Target, a DUF4240 domain-containing protein from an unclassified Kitasatospora: MTDVLAELPLERILDYDERFHAVHESVYRWDVWAASYLIGGWFSDDGFIDFRAGLISLGREWFERVAAAPDSLADHPLVDSSGSVDDLEEALLQEDANYAALGAYARVTGVKDSYYDAQEARAASRPKREDIEPDMGEKWDFEDDGEMRRRLPRLAALCLEKDDDDEEGDED

Starting design, a 70-residue minibinder: MSLKLFIKRLAWRLAPKLPPEERRRYRRELLKAKSAEESARLFYKYLGPEGLKEFIEEVEKFRAKKAAKR

Here is the predicted structure of the unmutated complex.
Amino acid sequence: MTDVLAELPLERILDYDERFHAVHESVYRWDVWAASYLIGGWFSDDGFIDFRAGLISLGREWFERVAAAPDSLADHPLVDSSGSVDDLEEALLQEDANYAALGAYARVTGVKDSYYDAQEARAASRPKREDIEPDMGEKWDFEDDGEMRRRLPRLAALCLEKDDDDEEGDED
Amino acid sequence: MSLKLFIKRLAWRLAPKLPPEERRRYRRELLKAKSAEESARLFYKYLGPEGLKEFIEEVEKFRAKKAAKR
Repeated sequence: MTDVLAELPLERILDYDERFHAVHESVYRWDVWAASYLIGGWFSDDGFIDFRAGLISLGREWFERVAAAPDSLADHPLVDSSGSVDDLEEALLQEDANYAALGAYARVTGVKDSYYDAQEARAASRPKREDIEPDMGEKWDFEDDGEMRRRLPRLAALCLEKDDDDEEGDED
Repeated sequence: MSLKLFIKRLAWRLAPKLPPEERRRYRRELLKAKSAEESARLFYKYLGPEGLKEFIEEVEKFRAKKAAKR
């Protein structure tokens, strides 16, 4: 992404950055966080920031599907035939997407920290409005497997073990 | 929860002990680990003897809890 952005006029880099942050905030929700916890144990605030950048990096179609219903990640083509989410988790390790505009802006200007001054100046030129507090929805105990199976049944089926076996130890 | 997911969660808890640049390598290598033994080696590689000790203790607790539920 940085390479693509670095070919654009500086104003277009900042336009991308504003859109990135807006879509990043649009998935700041407990149900999205619960999906990150099932897939890779992403519990910290910093981990969730990176997970949301990973969702954006999956592309618009998949981002919109997940934003509407986080459980839909269970349908992603990177979930393999055994139900493993490892390839999907690897694709979501895109924390550098948080910095694509910063990197591109610095590359075009040749000034390491020019992005921050430009972002601040652009923010100062916009009409003021109140900060929008995110509606994160209902929080539940992510360590409660029963709640996870109820709230995100498809991801839970992929990521949580059956009651007493892994894949090679089927009972009955 | 699976042992694999438990190990991932433990890895996230211990990641702040690492410099930021090492955290990415640590996470990516642990994602590719195919066994608890490979994960144990990575805990030792990145976090030293204390990290390995923590790994062993937490995995033993996890297995004990799982056995008690059956």

The site is acidic, with patches of nonpolar surface. On the target, Y37, L38, I39 and G40 end a helix and lead into a loop carrying G41, W42 and F43. Nearby lie D86, E89, E90, L93 and E95, while E143, D145 and the stretch from C159 to E167 form another flank.

The binder meets this surface mainly with its first two helices. In helix 1, K4, K8 and R9 pair with target carboxylates, L5 rests on the target's L38, and W12 lies against the target's G41 and W42. Helix 2 presents R24, R27, R28 and L31. All structures and outcomes here are computed, and none has been checked by experiment.

## Candidate 1: R70->W

With R70->W at the binder's C-terminus, the modelled interface is about as good as before. The arginine only grazes the target's D164, and the tryptophan finds no lasting partner. The pose shifts, and the binder's S2 and K66 both lose touch with the target's E161. Since this costs little, those contacts appear peripheral. The starting design remains the best design so far.

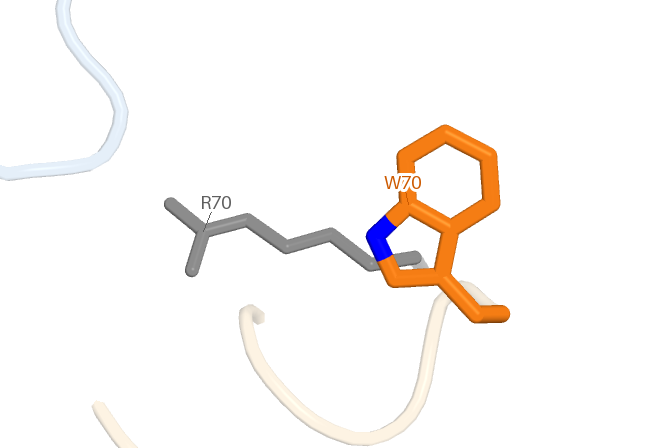
R70->W, with the old binder laid onto the new pose and no target residue near enough to draw; in the close-ups, old side chains are gray, new ones orange and target residues blue. Each close-up shows one of several predicted models, with close polar atoms joined by dashes; the text goes by what most predictions agree on, which may be fewer bonds.

## Candidate 2: K8->R and R70->A

Made together, K8->R and R70->A cause the modelled interface to deteriorate. The binder's K8, in helix 1, hydrogen-bonds to the backbone of the target's I39, lies against G40 and forms salt bridges with D86 and E89. R70 has only its passing contact with the target's D164. The variant cannot be placed reliably, so its contacts are unknown. Arginine's broad guanidinium may fit poorly where the compact lysine tip sits, but this candidate cannot separate the two mutations. Neither is kept.

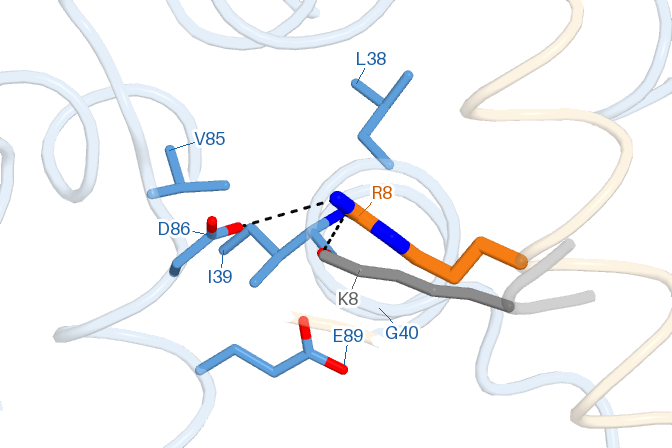
K8->R, shown with the target's L38, I39, G40, V85, D86 and E89.

## Candidate 3: R70->Q

R70->Q leaves the modelled interface essentially unchanged. The neutral glutamine gives up the arginine's faint contact with the target's D164 and makes no steady one of its own. Elsewhere, the binder's R28 gains a salt bridge with the target's E90, with no clear overall benefit. The mutation is not carried forward.

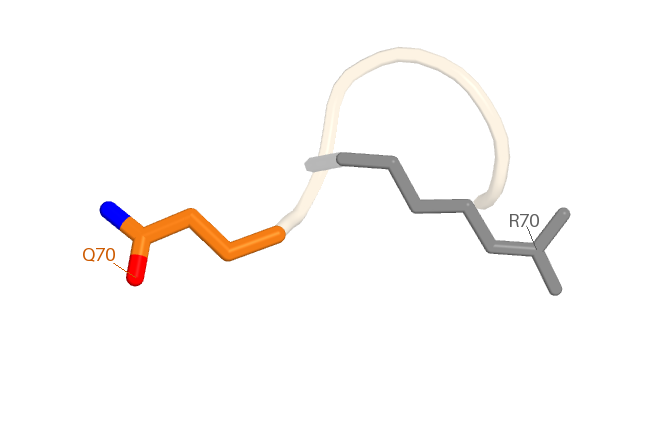
R70->Q, with the old binder laid onto the new pose and no target residue close enough to appear.

## Candidate 4: K66->E

The modelled interface holds level under K66->E, a charge reversal in helix 4. The lysine's salt bridge with the target's E161 disappears, and the glutamate has no stable partner. The binder's K8 also loses its hydrogen bond to the backbone of the target's I39. Apparently neither interaction is indispensable, although the design keeps K66.

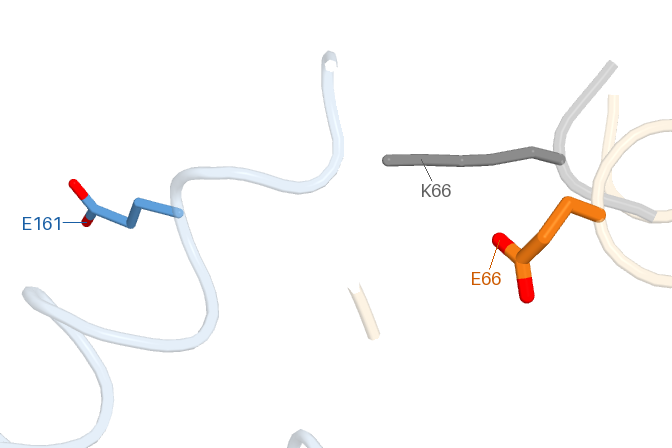
K66->E, shown with the target's E161.

## Candidate 5: K8->N

When K8->N is made alone, the modelled interface deteriorates. No dependable pose emerges to replace the one in which lysine reaches the target's I39, G40, D86 and E89. Asparagine can donate hydrogen bonds, but it is short and uncharged, so it cannot form the salt bridges. Taken with candidate 2, this suggests that the position needs a positive charge on a long, slender side chain. K8 stays.

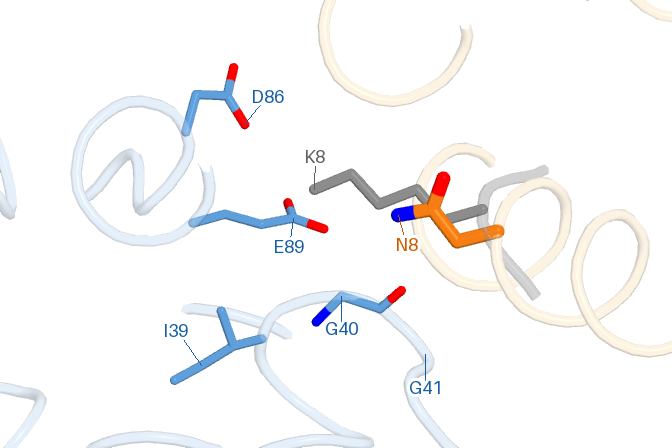
K8->N, shown with the target's I39, G40, G41, D86 and E89.

## Candidate 6: R28->K

R28->K, in helix 2, makes no appreciable difference to the modelled interface. Arginine both lies against the target's L93 and hydrogen-bonds to its backbone, whereas lysine keeps only the packing. The pose moves, and the binder's S2 leaves the target's E161. A long basic side chain of either kind seems adequate here, and R28 is retained.

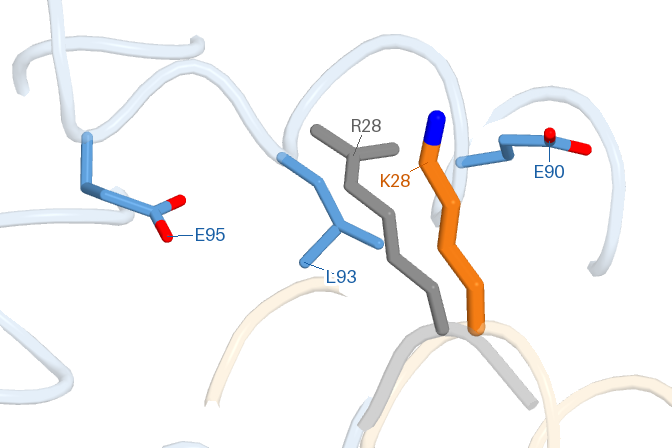
R28->K, shown with the target's E90, L93 and E95.

## Candidate 7: R70->H

After R70->H, the modelled interface is neither better nor worse to any real degree. Histidine makes no persistent contact in place of the arginine's brush with the target's D164. In a shifted pose, the binder's R24 gains a hydrogen bond to the backbone of the target's L93, and R28 pairs with the target's E90. Three different single substitutions have now left the outcome flat, so position 70 seems to matter little. The starting design is still the best design so far.

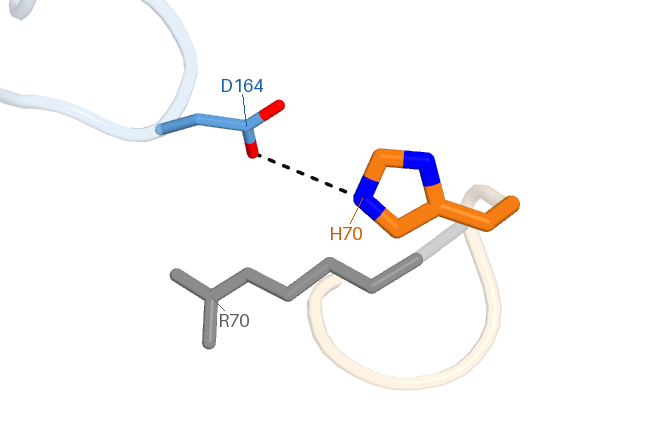
R70->H beside the target's D164, with the old binder laid onto the new pose.

## Candidate 8: L31->E

The modelled interface deteriorates with L31->E. In helix 2, the leucine nestles against the target's E89, E90 and L93, while the glutamate variant has no trustworthy pose. Even acidic residues offer methylene groups for a nonpolar side chain to lean on. Glutamate probably spoils that packing and also brings a negative charge close to the target's carboxylates. The mutation is dropped.

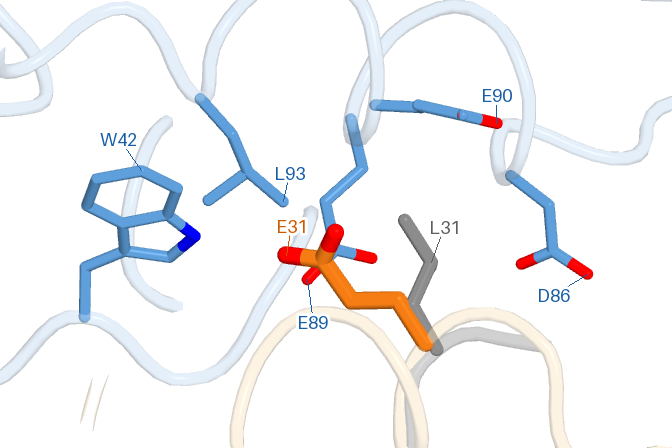
L31->E, with the variant laid onto the earlier design's pose and the target's W42, D86, E89, E90 and L93 drawn.

## Candidate 9: L5->W

L5->W enlarges a nonpolar residue in helix 1, and the modelled interface deteriorates. Leucine sits against the target's L38, but with tryptophan the binder's placement becomes uncertain. The indole may be too bulky for this spot, holding the helix away from the target. L5 is kept.

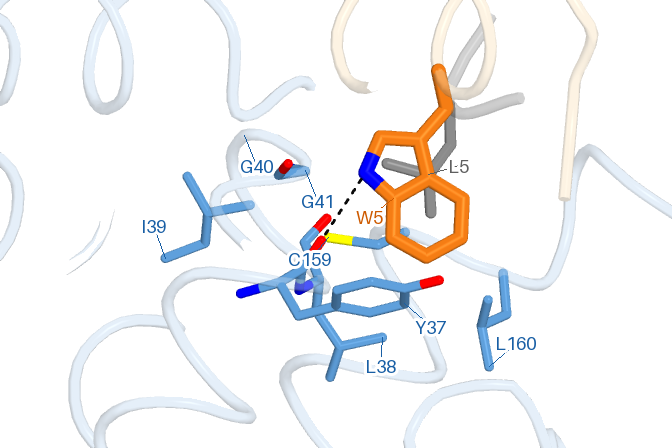
L5->W, shown with the target's Y37, L38, I39, G40, G41, C159 and L160.

## Candidate 10: R27->N

Introducing R27->N makes the modelled interface deteriorate. The arginine extends from helix 2 to form salt bridges with the target's D50 and E95, and the asparagine variant yields no reliable arrangement. Losing both reach and positive charge beside such an acidic surface is a plausible cause. The starting design stands.

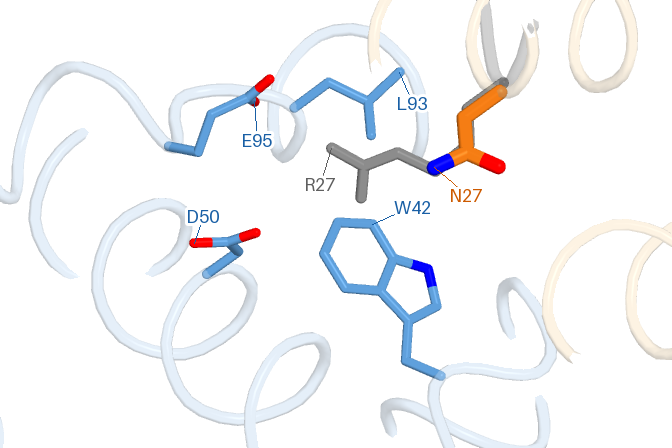
R27->N, with the variant laid onto the earlier design's pose and the target's W42, D50, L93 and E95 drawn.

## Candidate 11: R9->K

With R9->K in helix 1, the modelled interface improves. Lysine preserves the arginine's packing against the target's Y37 and its salt bridge with E143, and adds a hydrogen bond to Y37. Its smaller tip may be better placed to serve both partners. The binder's R28 also gains a salt bridge with the target's E90, though that contact appeared without benefit in candidates 3 and 7. This becomes the best design so far, and K9 is carried forward.

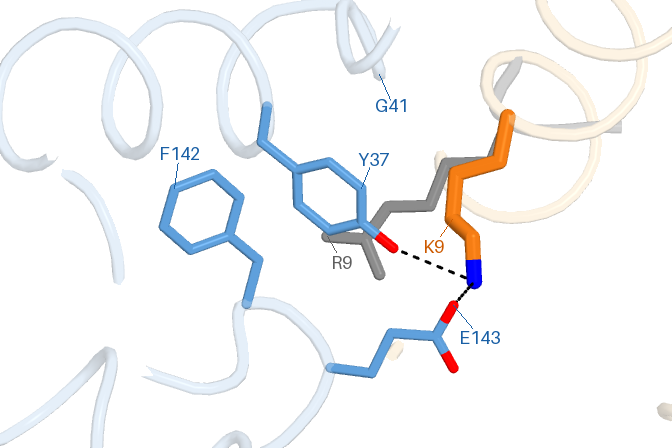
R9->K, shown with the target's Y37, G41, F142 and E143.

## Candidate 12: L31->K

L31->K causes the modelled interface to deteriorate sharply. In the best design so far, the leucine lies against the target's E89 and E90, and the lysine variant has no credible pose. A positive charge might seem a natural match for those glutamates, yet both charges have now fared badly here. The position likely depends on close nonpolar packing more than on charge pairing. L31 remains.

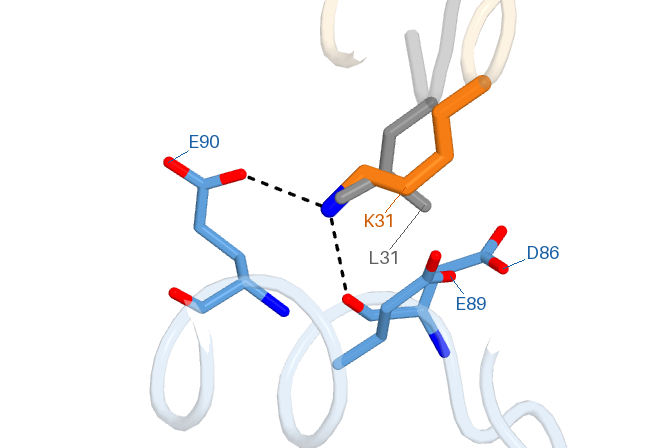
L31->K, shown with the target's D86, E89 and E90.

## Candidate 13: R27->Y

Under R27->Y, the modelled interface deteriorates. In the design carrying K9, the binder's R27 no longer holds any steady target contact, and the tyrosine variant cannot be positioned with confidence. A lost salt bridge therefore does not explain the result. Like asparagine, tyrosine removes a positive charge facing an acidic region, which may matter even without a fixed partner. The mutation is discarded.

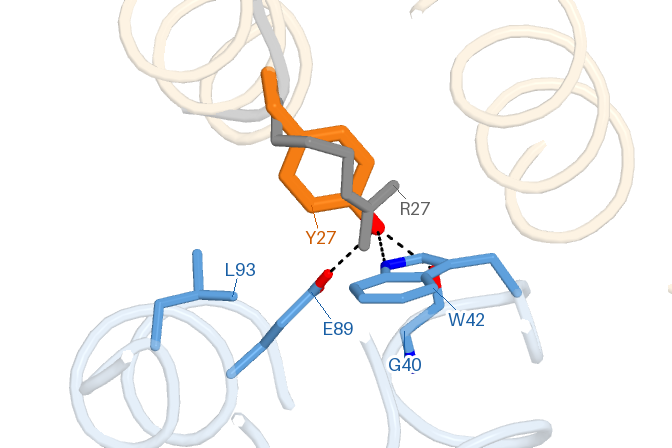
R27->Y, shown with the target's G40, W42, E89 and L93.

## Candidate 14: R27->K

The modelled interface improves with R27->K. Where the arginine has no steady partner, lysine forms a salt bridge with the target's E89. The binder's W12 also trades its contact with the target's G47 for one with L93. All the variants at position 27 fit the idea that positive charge is needed, with lysine better suited to engaging E89. K27 joins K9 in the best design so far.

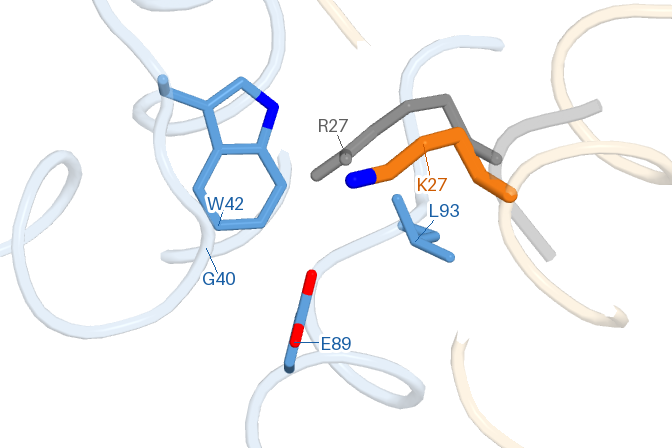
R27->K, shown with the target's G40, W42, E89 and L93.

## Candidate 15: K69->S

K69->S alters the end of helix 4, and the modelled interface improves. Neither lysine nor serine has a lasting contact with the target. Far away, the binder's R24 gains a hydrogen bond to the backbone of the target's L93, but the same bond brought no gain in candidate 7. The contacts leave this result largely unexplained. S69 is carried forward.

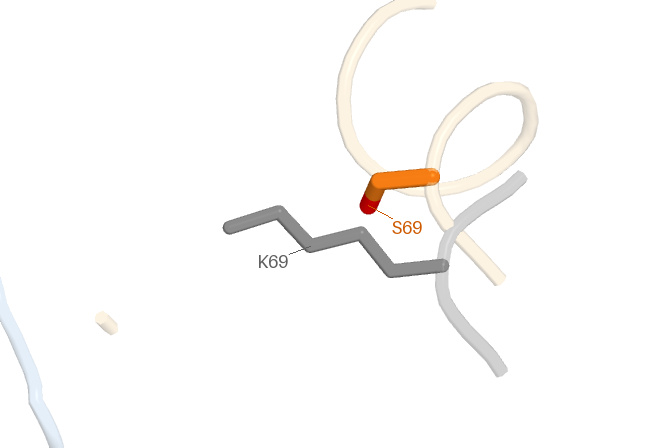
K69->S, with no target residue near enough to be drawn.

## Candidate 16: E22->V and L42->V

Combining E22->V in helix 2 with L42->V in helix 3 improves the modelled interface. Neither binder position touches the target consistently, before or after, so the contacts offer no explanation. Removing a negative charge could suit this acidic target, or the valines could subtly adjust the binder's fold. Neither mutation is tested alone, so neither can take the credit. Both enter the best design so far.

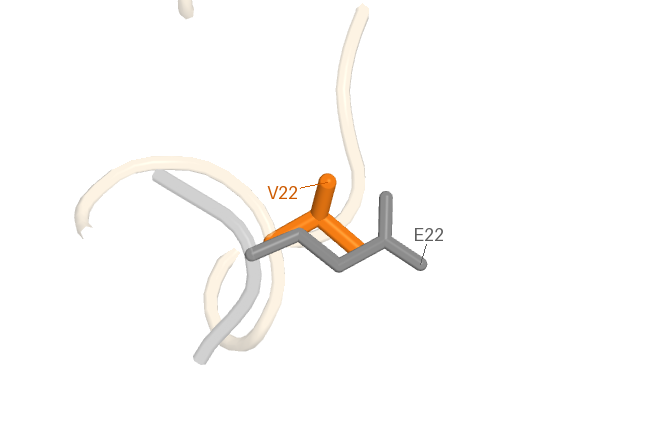
E22->V, with no target residue within drawing range.

## Candidate 17: L31->F

With L31->F, the modelled interface deteriorates severely. Leucine now fits against the target's D86, E89 and E90, whereas the phenylalanine variant has no convincing pose. Since phenylalanine is also nonpolar, hydrophobicity alone seems insufficient. Together with the glutamate and lysine results, this points to a close fit that suits leucine's size and branching. The mutation is not kept.

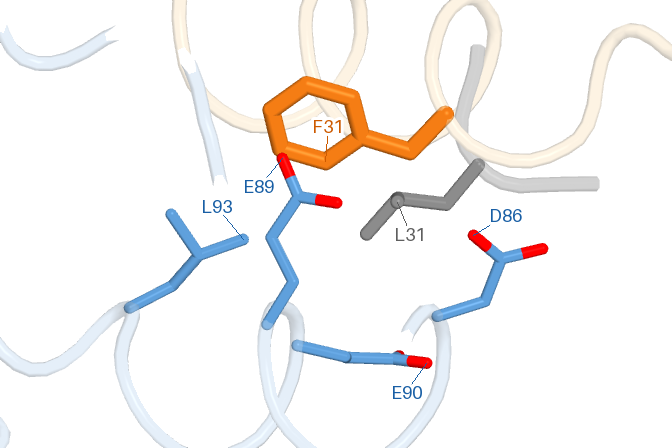
L31->F, shown with the target's D86, E89, E90 and L93.

## The resulting design

The best design overall is candidate 16: MSLKLFIKKLAWRLAPKLPPEVRRRYKRELLKAKSAEESARVFYKYLGPEGLKEFIEEVEKFRAKKAASR

It carries R9->K, E22->V, R27->K, L42->V and K69->S. Its modelled interface is greatly improved over the start and is predicted with confidence.

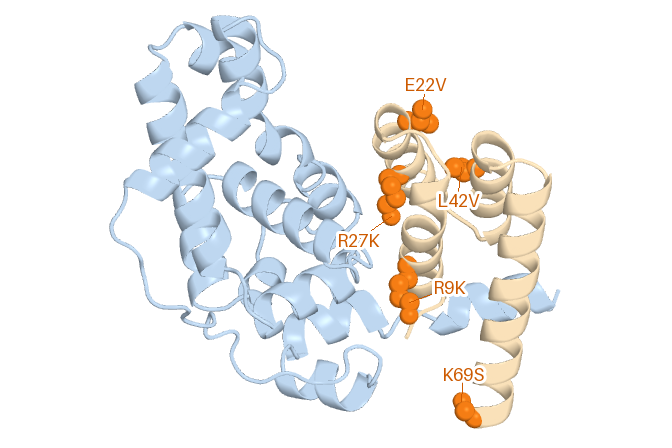
The whole final complex, with the target in pale blue, the binder in pale orange and the side chains that differ from the start as orange spheres.

## What this target wants from a binder

The predictions favor lysines set around a few well-fitted nonpolar side chains. The binder's K8 reaches the target's D86, E89 and I39 backbone, K9 engages the target's Y37 and E143, and K27 pairs with the target's E89. Lysine outperforms arginine at positions 9 and 27, while the evidence against arginine at 8 comes only from a double mutation. The binder's K4, R24 and R28 add salt bridges with the target's D86, E95 and D96, and E90, respectively.

For packing, the models favor leucine at binder position 5, against the target's Y37 and L38, and at position 31, against the target's D86, E89 and E90. The binder's W12 covers the target's G41 to F43 and L93, and its N-terminal residues hydrogen-bond to the target's D145, C159 and D163, though none of these binder residues is varied.

The predictions argue against neutral replacements at binder positions 8 and 27, large aromatic rings at 5 and 31, and either charge at 31. Positions 66 and 70 look tolerant, and the gains from mutations away from the interface come without a clear rule to reuse.